# Mutating a minibinder against EssB

The starting design is a 77-residue minibinder that sets a strand and its second helix against EssB, a type VII secretion protein from Bacillota.

Target sequence, possibly a single domain: TYDFTYEDLVWSITFPKSKTRAKELAQLELLEKPATHFTPAKISSDSDSYTISYEIAKRTYGFEQVRKMGREDKLRALRNIADLGELLNTRYTFFLHPDNLIVDINLVPSIVHRGIKNILPPYELTEETFFKQYQCFVIAMFSKKFSFENLYNGSLSGARGMQFEKRILDAKTVQDIATILEEAYVKEHAAVQKNMASVPKKKYSTFRG

Starting binder: MSEEEIRELERELDEAYRAAIERVRENGLTEGAYPSGRHVSFDIDDDDPAVWRLIYKALRLQRKLQRAVEEVEEEKR

A model of the two together, with the target as the first chain:
Amino acid sequence: TYDFTYEDLVWSITFPKSKTRAKELAQLELLEKPATHFTPAKISSDSDSYTISYEIAKRTYGFEQVRKMGREDKLRALRNIADLGELLNTRYTFFLHPDNLIVDINLVPSIVHRGIKNILPPYELTEETFFKQYQCFVIAMFSKKFSFENLYNGSLSGARGMQFEKRILDAKTVQDIATILEEAYVKEHAAVQKNMASVPKKKYSTFRG
Amino acid sequence: MSEEEIRELERELDEAYRAAIERVRENGLTEGAYPSGRHVSFDIDDDDPAVWRLIYKALRLQRKLQRAVEEVEEEKR
């Protein structure tokens, strides 16, 4: 049984020790080491359970909010996810799901929930699975029909409608996706600058307060 | 701050959470959730590989509730 709490900007997960391969708490203390692209975390235990707490800083935004941002900012946020690929060479694991990420005001992403290879779930993360998750992530953020889950579980070909989506589906590497997003961002940025001469547009969102 | 002032703030926060839960209930995000005041629990009772979806659903729901509580408190001002 997993128990979740969120209070005072701290999200906590409590779960049985039997859901891990850890033999002692010290093997999980790696989670507390500060790292770029990870929310700060603390871990504790009682006799039968571990609790991991993640700090969710003020002025950060989930990808449900990013989805509602203007195209320029959405492309920038999605391009920045490629930088998380550097974590593949570490002992950390994570699942690249839109709901597991937050961005700061500069659209720099951080991962909330993560594990440790062969010790704490998710037990594995390969370049191939990271790439597939990223592909699905990008398509889901622009799709009105398909969720991340729909795409990841097998419906990716059904999303092949527009030239942009075709390019993402045909990509072979994380860098291919990043390049496609950067090209789209540059084009969108130029169009936004041209339009700002007549109608100003906010960088982060189309908030209507 | 006096004890009476603290108790009133706690009541106001509890009301805000109740209102926020009602605002988000219609989105289907509360399915499998057990909200109680400031605390939101999800009883995930299996070893299903899909547990990651429930974990991320919990985070998404809790962030939505926090935002809704802030909105409710702003409306009272």

The binder's strand and following loop run along target residues Thr1 to Thr5. On the helix, Trp52, Ile55, Tyr56 and Leu59 cover a patch that includes target Trp11, Phe95 and His113, while Arg60 pairs with target Asp99. Throughout, residues belong to the binder unless identified as the target's.

Every structure and binding outcome here is computed, not measured.

## Step 1

What are p.Ile44Val and p.Tyr56Ile likely to do to binding?

Prediction: Likely diminish it. Loop residue Ile44 originally touches target Tyr2 and Phe4, and Tyr56 lies among target Phe95, His97 and His113. The smaller replacements may underfill these sites, but the variant has no reliable pose to inspect.

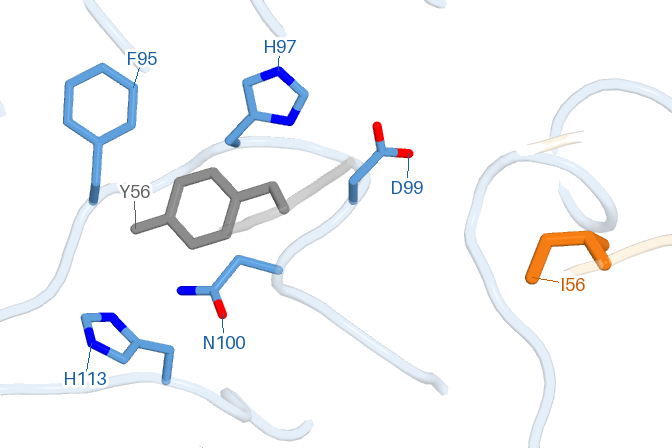
p.Tyr56Ile overlaid on the earlier pose near target Phe95, His97 and His113, with the old side chain gray, the new orange and target residues blue. Throughout, dashed lines are the polar contacts of just the one model drawn; the text goes by what most predictions agree on, which may be fewer bonds.

## Step 2

Do p.Arg53Phe and p.Tyr56Gln make the binder bind better?

Prediction: No, it binds worse. The pair removes a positive charge beside target Glu149 and an aromatic ring beside target Phe95. No convincing pose emerges, and either helix mutation could be responsible.

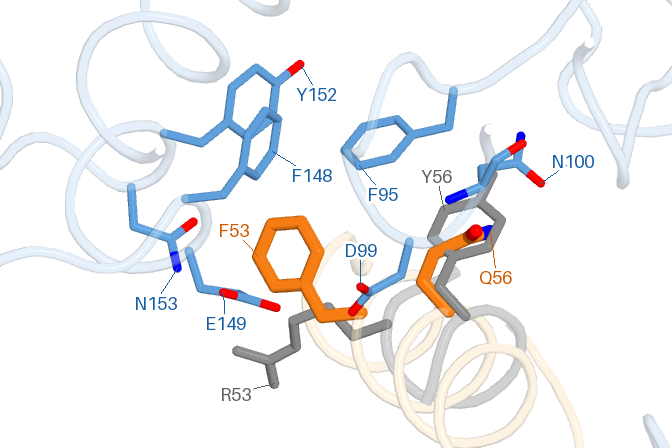
p.Arg53Phe and p.Tyr56Gln with target Phe95, Asp99 and Glu149.

## Step 3

Does the binder bind EssB better with p.Val40Phe and p.Phe42Leu?

Prediction: Yes, far better, making this the best design so far. Val40 only grazes target Phe4, whereas Phe40 rests against it and forms a backbone hydrogen bond with it. Leu42 gives up Phe42's contact with that ring and bonds backbone to backbone with target Tyr2. Together they seem to improve strand pairing.

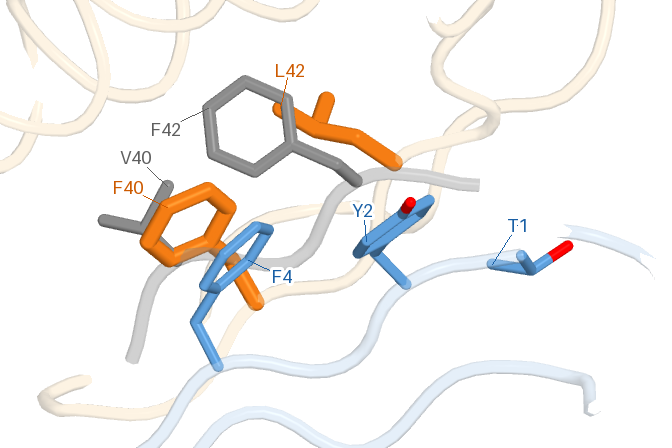
p.Val40Phe and p.Phe42Leu near target Tyr2 and Phe4, with the old binder overlaid on the new pose.

## Step 4

What is p.Tyr56Phe likely to do to binding?

Prediction: Likely diminish it. The ring keeps most of its neighbours but loses its contact and hydrogen bond with target His113, suggesting that the tyrosine hydroxyl helps anchor the helix.

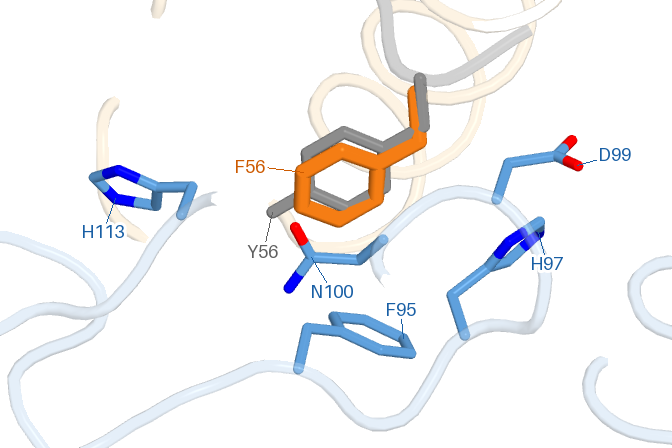
p.Tyr56Phe among target Phe95, His97 and His113.

## Step 5

Do p.Pro49Asn and p.Arg67His improve binding?

Prediction: No, binding falls sharply. Pro49, early in the second helix, brushes target Phe95, and Arg67 forms a salt bridge with target Glu64. Shorter, mostly neutral histidine would struggle to keep that bridge, but the variant cannot be placed reliably and neither mutation is isolated.

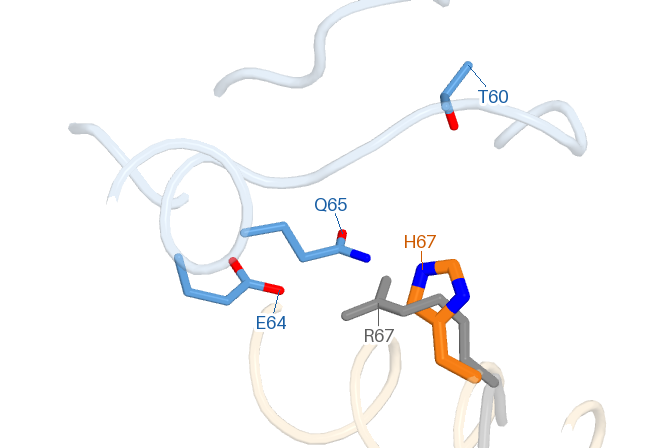
p.Arg67His beside target Thr60, Glu64 and Gln65.

## Step 6

Does the binder bind better with p.Lys57Ile?

Prediction: No, worse. Helix residue Lys57 hardly reaches target Asp99, and isoleucine makes no lasting contact. Farther away, Arg38, Phe40 and Ile44 lose backbone hydrogen bonds to the target, so the effect may be indirect.

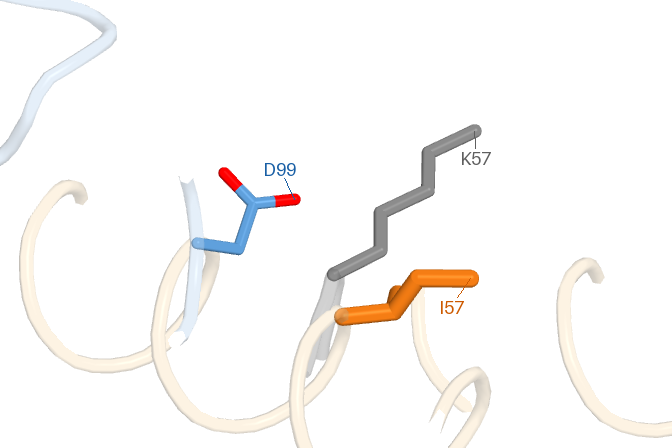
p.Lys57Ile near target Asp99.

## Step 7

How is p.Trp52Tyr likely to affect binding?

Prediction: It likely weakens it greatly. Trp52 spans target Tyr2, Phe4 and His113, while tyrosine only skims target Tyr2. Tryptophan's broad double ring appears necessary to bridge these residues.

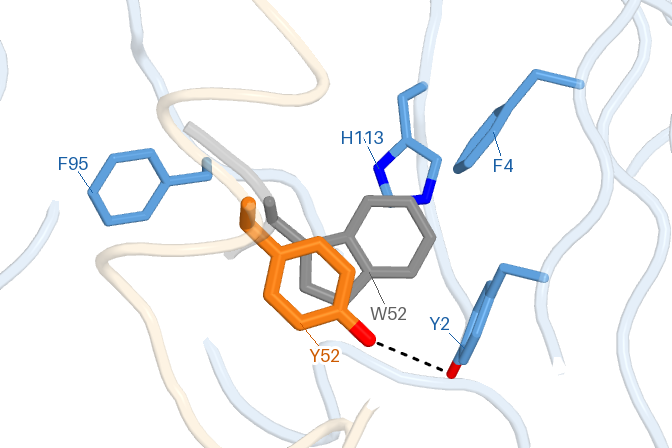
p.Trp52Tyr with target Tyr2, Phe4, Phe95 and His113.

## Step 8

Do p.Leu59Tyr and p.Arg60Lys make the binder bind better?

Prediction: No, it binds far worse. Leu59 nestles against target Tyr6, Trp11 and Ile56, and Arg60 forms a salt bridge with target Asp99. Tyrosine may crowd the site, and lysine keeps the charge with less reach, but there is no dependable pose to confirm either idea.

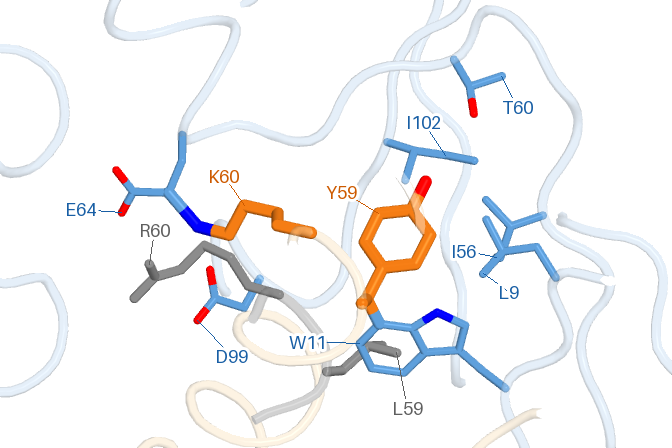
p.Leu59Tyr and p.Arg60Lys with target Trp11, Ile56 and Asp99.

## Step 9

Is binding better with p.Ile44Asp?

Prediction: No, far worse. Ile44 lies against the rings of target Tyr2 and Phe4, where burying a carboxylate is probably costly. The variant finds no well-defined placement.

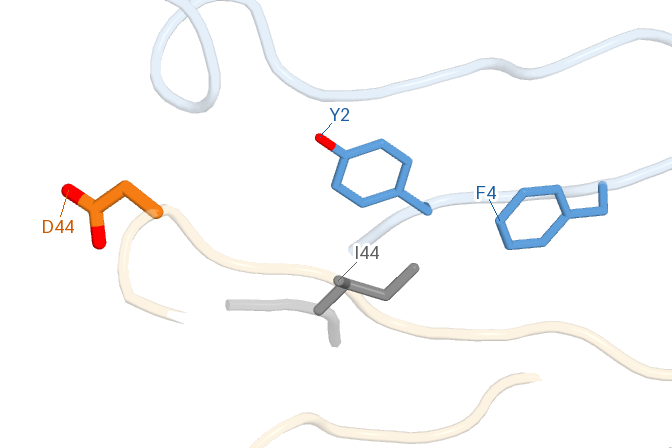
p.Ile44Asp overlaid on the earlier pose beside target Tyr2 and Phe4.

## Step 10

What is p.Ala58Ile likely to do to binding?

Prediction: Likely enhance it greatly, so it joins the best design so far. Neither side chain steadily touches the target here, and Gln66 loses its hold on target Leu9, so contacts do not explain the gain. Isoleucine might brace the binder's own fold.

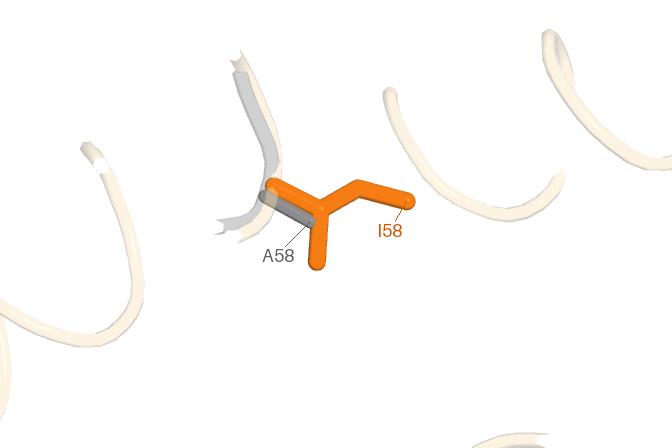
p.Ala58Ile, with no target residue close enough to draw.

## Step 11

Does p.Leu59Pro improve binding?

Prediction: No, binding drops steeply. Proline removes the leucine that fits against target Tyr6, Trp11 and Ile56 and, lacking a backbone amide hydrogen, probably distorts the helix. No trustworthy pose remains.

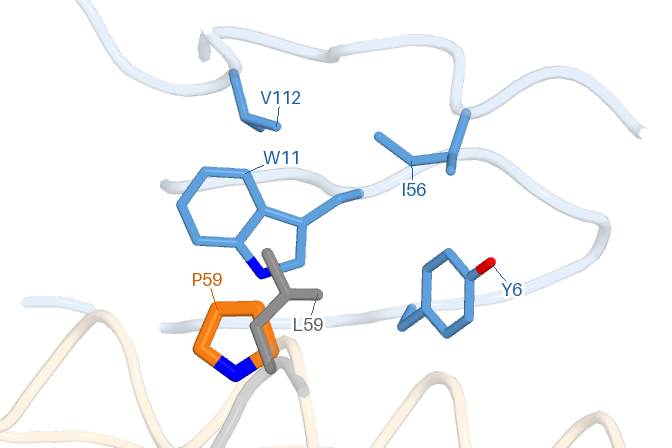
p.Leu59Pro among target Tyr6, Trp11, Ile56 and Val112.

## Step 12

Does the binder bind better with p.Phe40Val and p.Leu42Phe?

Prediction: No, far worse. The restored starting residues keep their backbone hydrogen bonds, but target Phe4 loses side-chain packing from position 40 and Trp52 while gaining it from Phe42. The arrangement around that ring seems to matter beyond strand pairing alone.

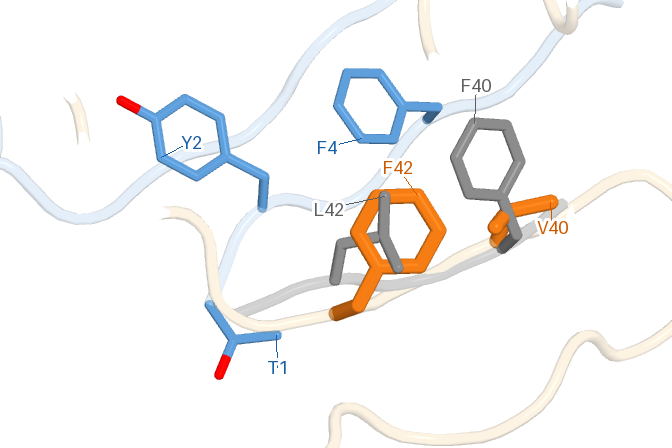
p.Phe40Val and p.Leu42Phe beside target Thr1, Tyr2 and Phe4.

## Step 13

How are p.Phe40Lys and p.Ile44Val likely to affect binding?

Prediction: They likely diminish it greatly. Both positions retain their backbone hydrogen bonds but stop pressing against target Phe4, as does Trp52. Lost hydrophobic cover is a plausible cause, although Leu42 now reaches the ring.

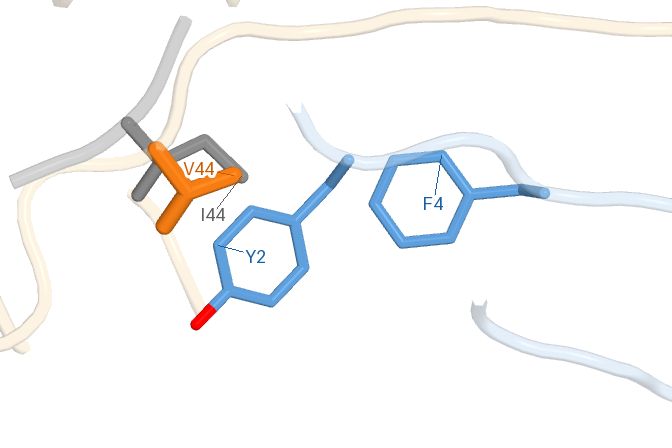
p.Ile44Val beside target Tyr2 and Phe4.

## Step 14

Do p.Asp14Glu and p.Asp46Pro make the binder bind better?

Prediction: Yes, binding goes up, and both enter the best design so far. In the loop, Pro46 trades aspartate's hydrogen bond to target Tyr123 for contact with target Tyr2, while staying against target Pro121. Proline may also stiffen the loop. Position 14, on the first helix, has no stable target contact either way, though it could contribute indirectly.

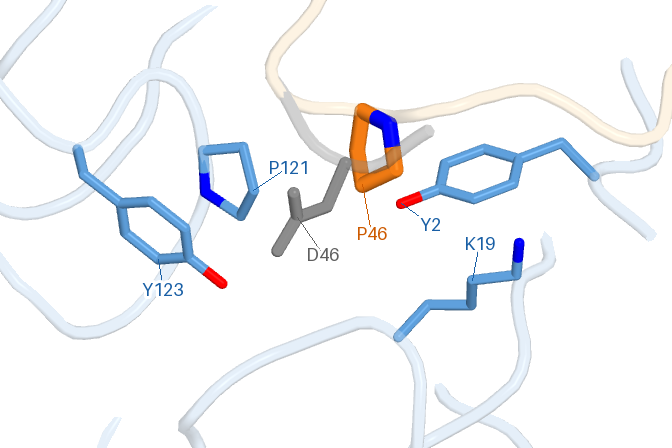
p.Asp46Pro with target Tyr2, Lys19, Pro121 and Tyr123.

## Step 15

Is binding better with p.Phe40Asp and p.Leu59Ile?

Prediction: No, far worse. A charge replaces the ring against target Phe4, and a differently branched side chain replaces the leucine against target Trp11. Either could spoil the hydrophobic fit, and the variant's placement is uncertain.

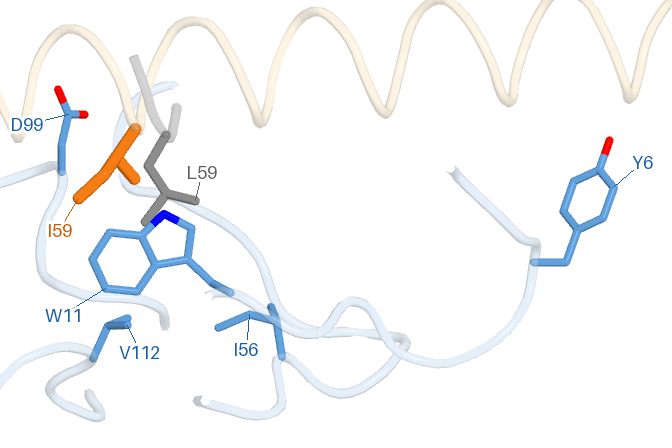
p.Leu59Ile among target Tyr6, Trp11 and Ile56.

## Step 16

What are p.Arg38Leu and p.Pro49Ala likely to do to binding?

Prediction: Likely weaken it severely. Arg38, just before the strand, pairs its backbone with target Tyr6 and touches target Glu7, while Pro49 grazes target Phe95. The binder adopts a different pose, where neither replacement holds a contact. Losing a positive charge near the glutamate, or proline's rigidity, may be responsible.

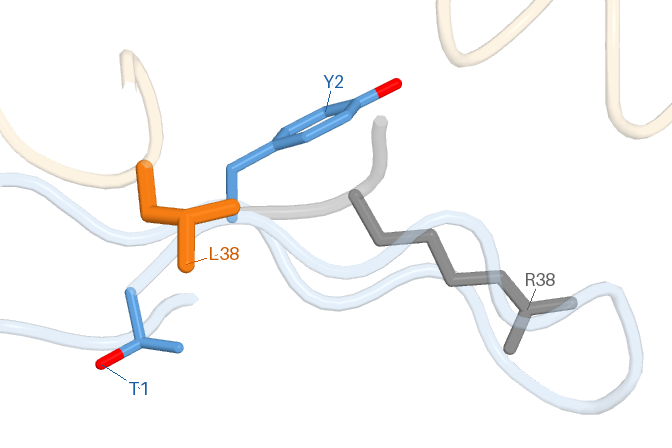
p.Arg38Leu near target Thr1 and Tyr2, with the old binder overlaid on the new pose.

## Step 17

Do p.Leu42Phe and p.Arg53Phe improve binding?

Prediction: No, the design binds worse. Phe42 adds contact with target Phe4, and Phe53 keeps arginine's neighbours while also reaching target Tyr152. However, the salt bridge to target Glu149 disappears, which may outweigh the extra packing. Phe42 could also be at fault.

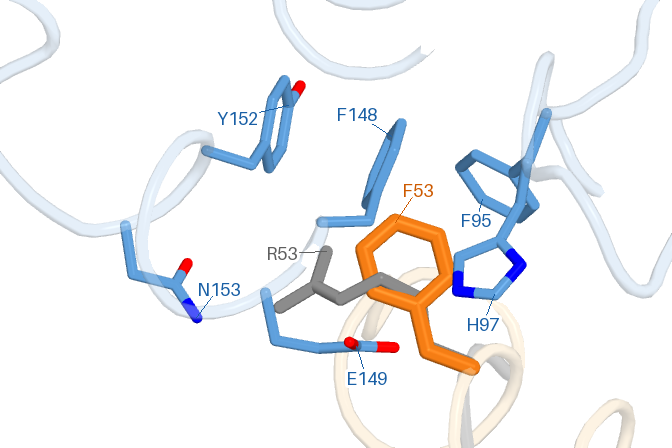
p.Arg53Phe with target Phe95, Phe148, Glu149 and Tyr152.

## Step 18

Does the binder bind better with p.Tyr56Phe and p.Gln62His?

Prediction: No, far worse. Phe56 loses the hydrogen bond to target His113 and contact with target Trp11, while His62 touches target Tyr6 as glutamine does. The drop exceeds that in step 4, which could reflect histidine or the changed parent design.

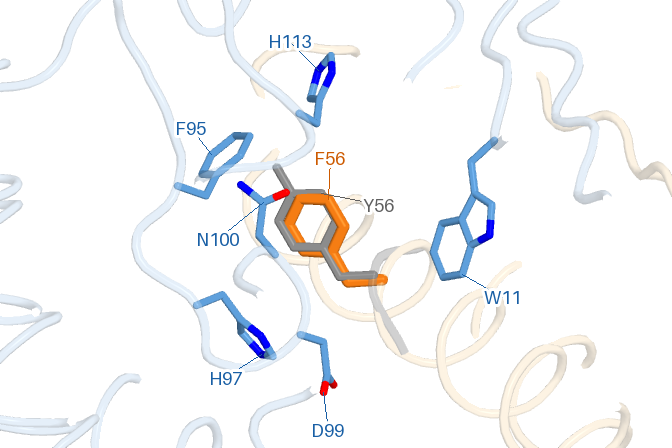
p.Tyr56Phe with target Trp11, Phe95 and His113.

## The resulting design

The best design overall comes from step 14. It carries p.Asp14Glu, p.Val40Phe, p.Phe42Leu, p.Asp46Pro and p.Ala58Ile, and is predicted to bind far better than the start, with a confidently modelled interface.

Final binder: MSEEEIRELERELEEAYRAAIERVRENGLTEGAYPSGRHFSLDIDPDDPAVWRLIYKILRLQRKLQRAVEEVEEEKR

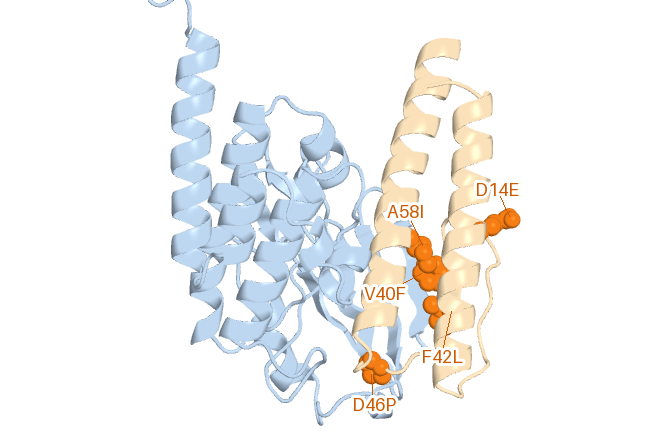
The whole final complex, with the target pale blue, the binder pale orange and side chains that differ from the start as orange spheres.

## What does EssB want from a binder?

The predictions favor backbone pairing from binder positions 38, 40 and 42 to target Tyr6, Phe4 and Tyr2, with Phe40 and Leu42 together and hydrophobic Ile44 nearby. On the helix, they favor a broad aromatic at 52, a hydroxyl-bearing tyrosine at 56 and leucine at 59, flanked by Arg53, Arg60 and Arg67 pairing with target Glu149, Asp99 and Glu64. They also favor Ile58, despite its lack of steady target contact, and Pro46 combined with Glu14.

They disfavor charge at 44, a smaller ring at 52, loss of the hydroxyl at 56, isoleucine at 57 and proline at 59. Charge at 40 and replacement of the salt-bridging arginines also look best avoided, though that evidence comes only from paired mutations.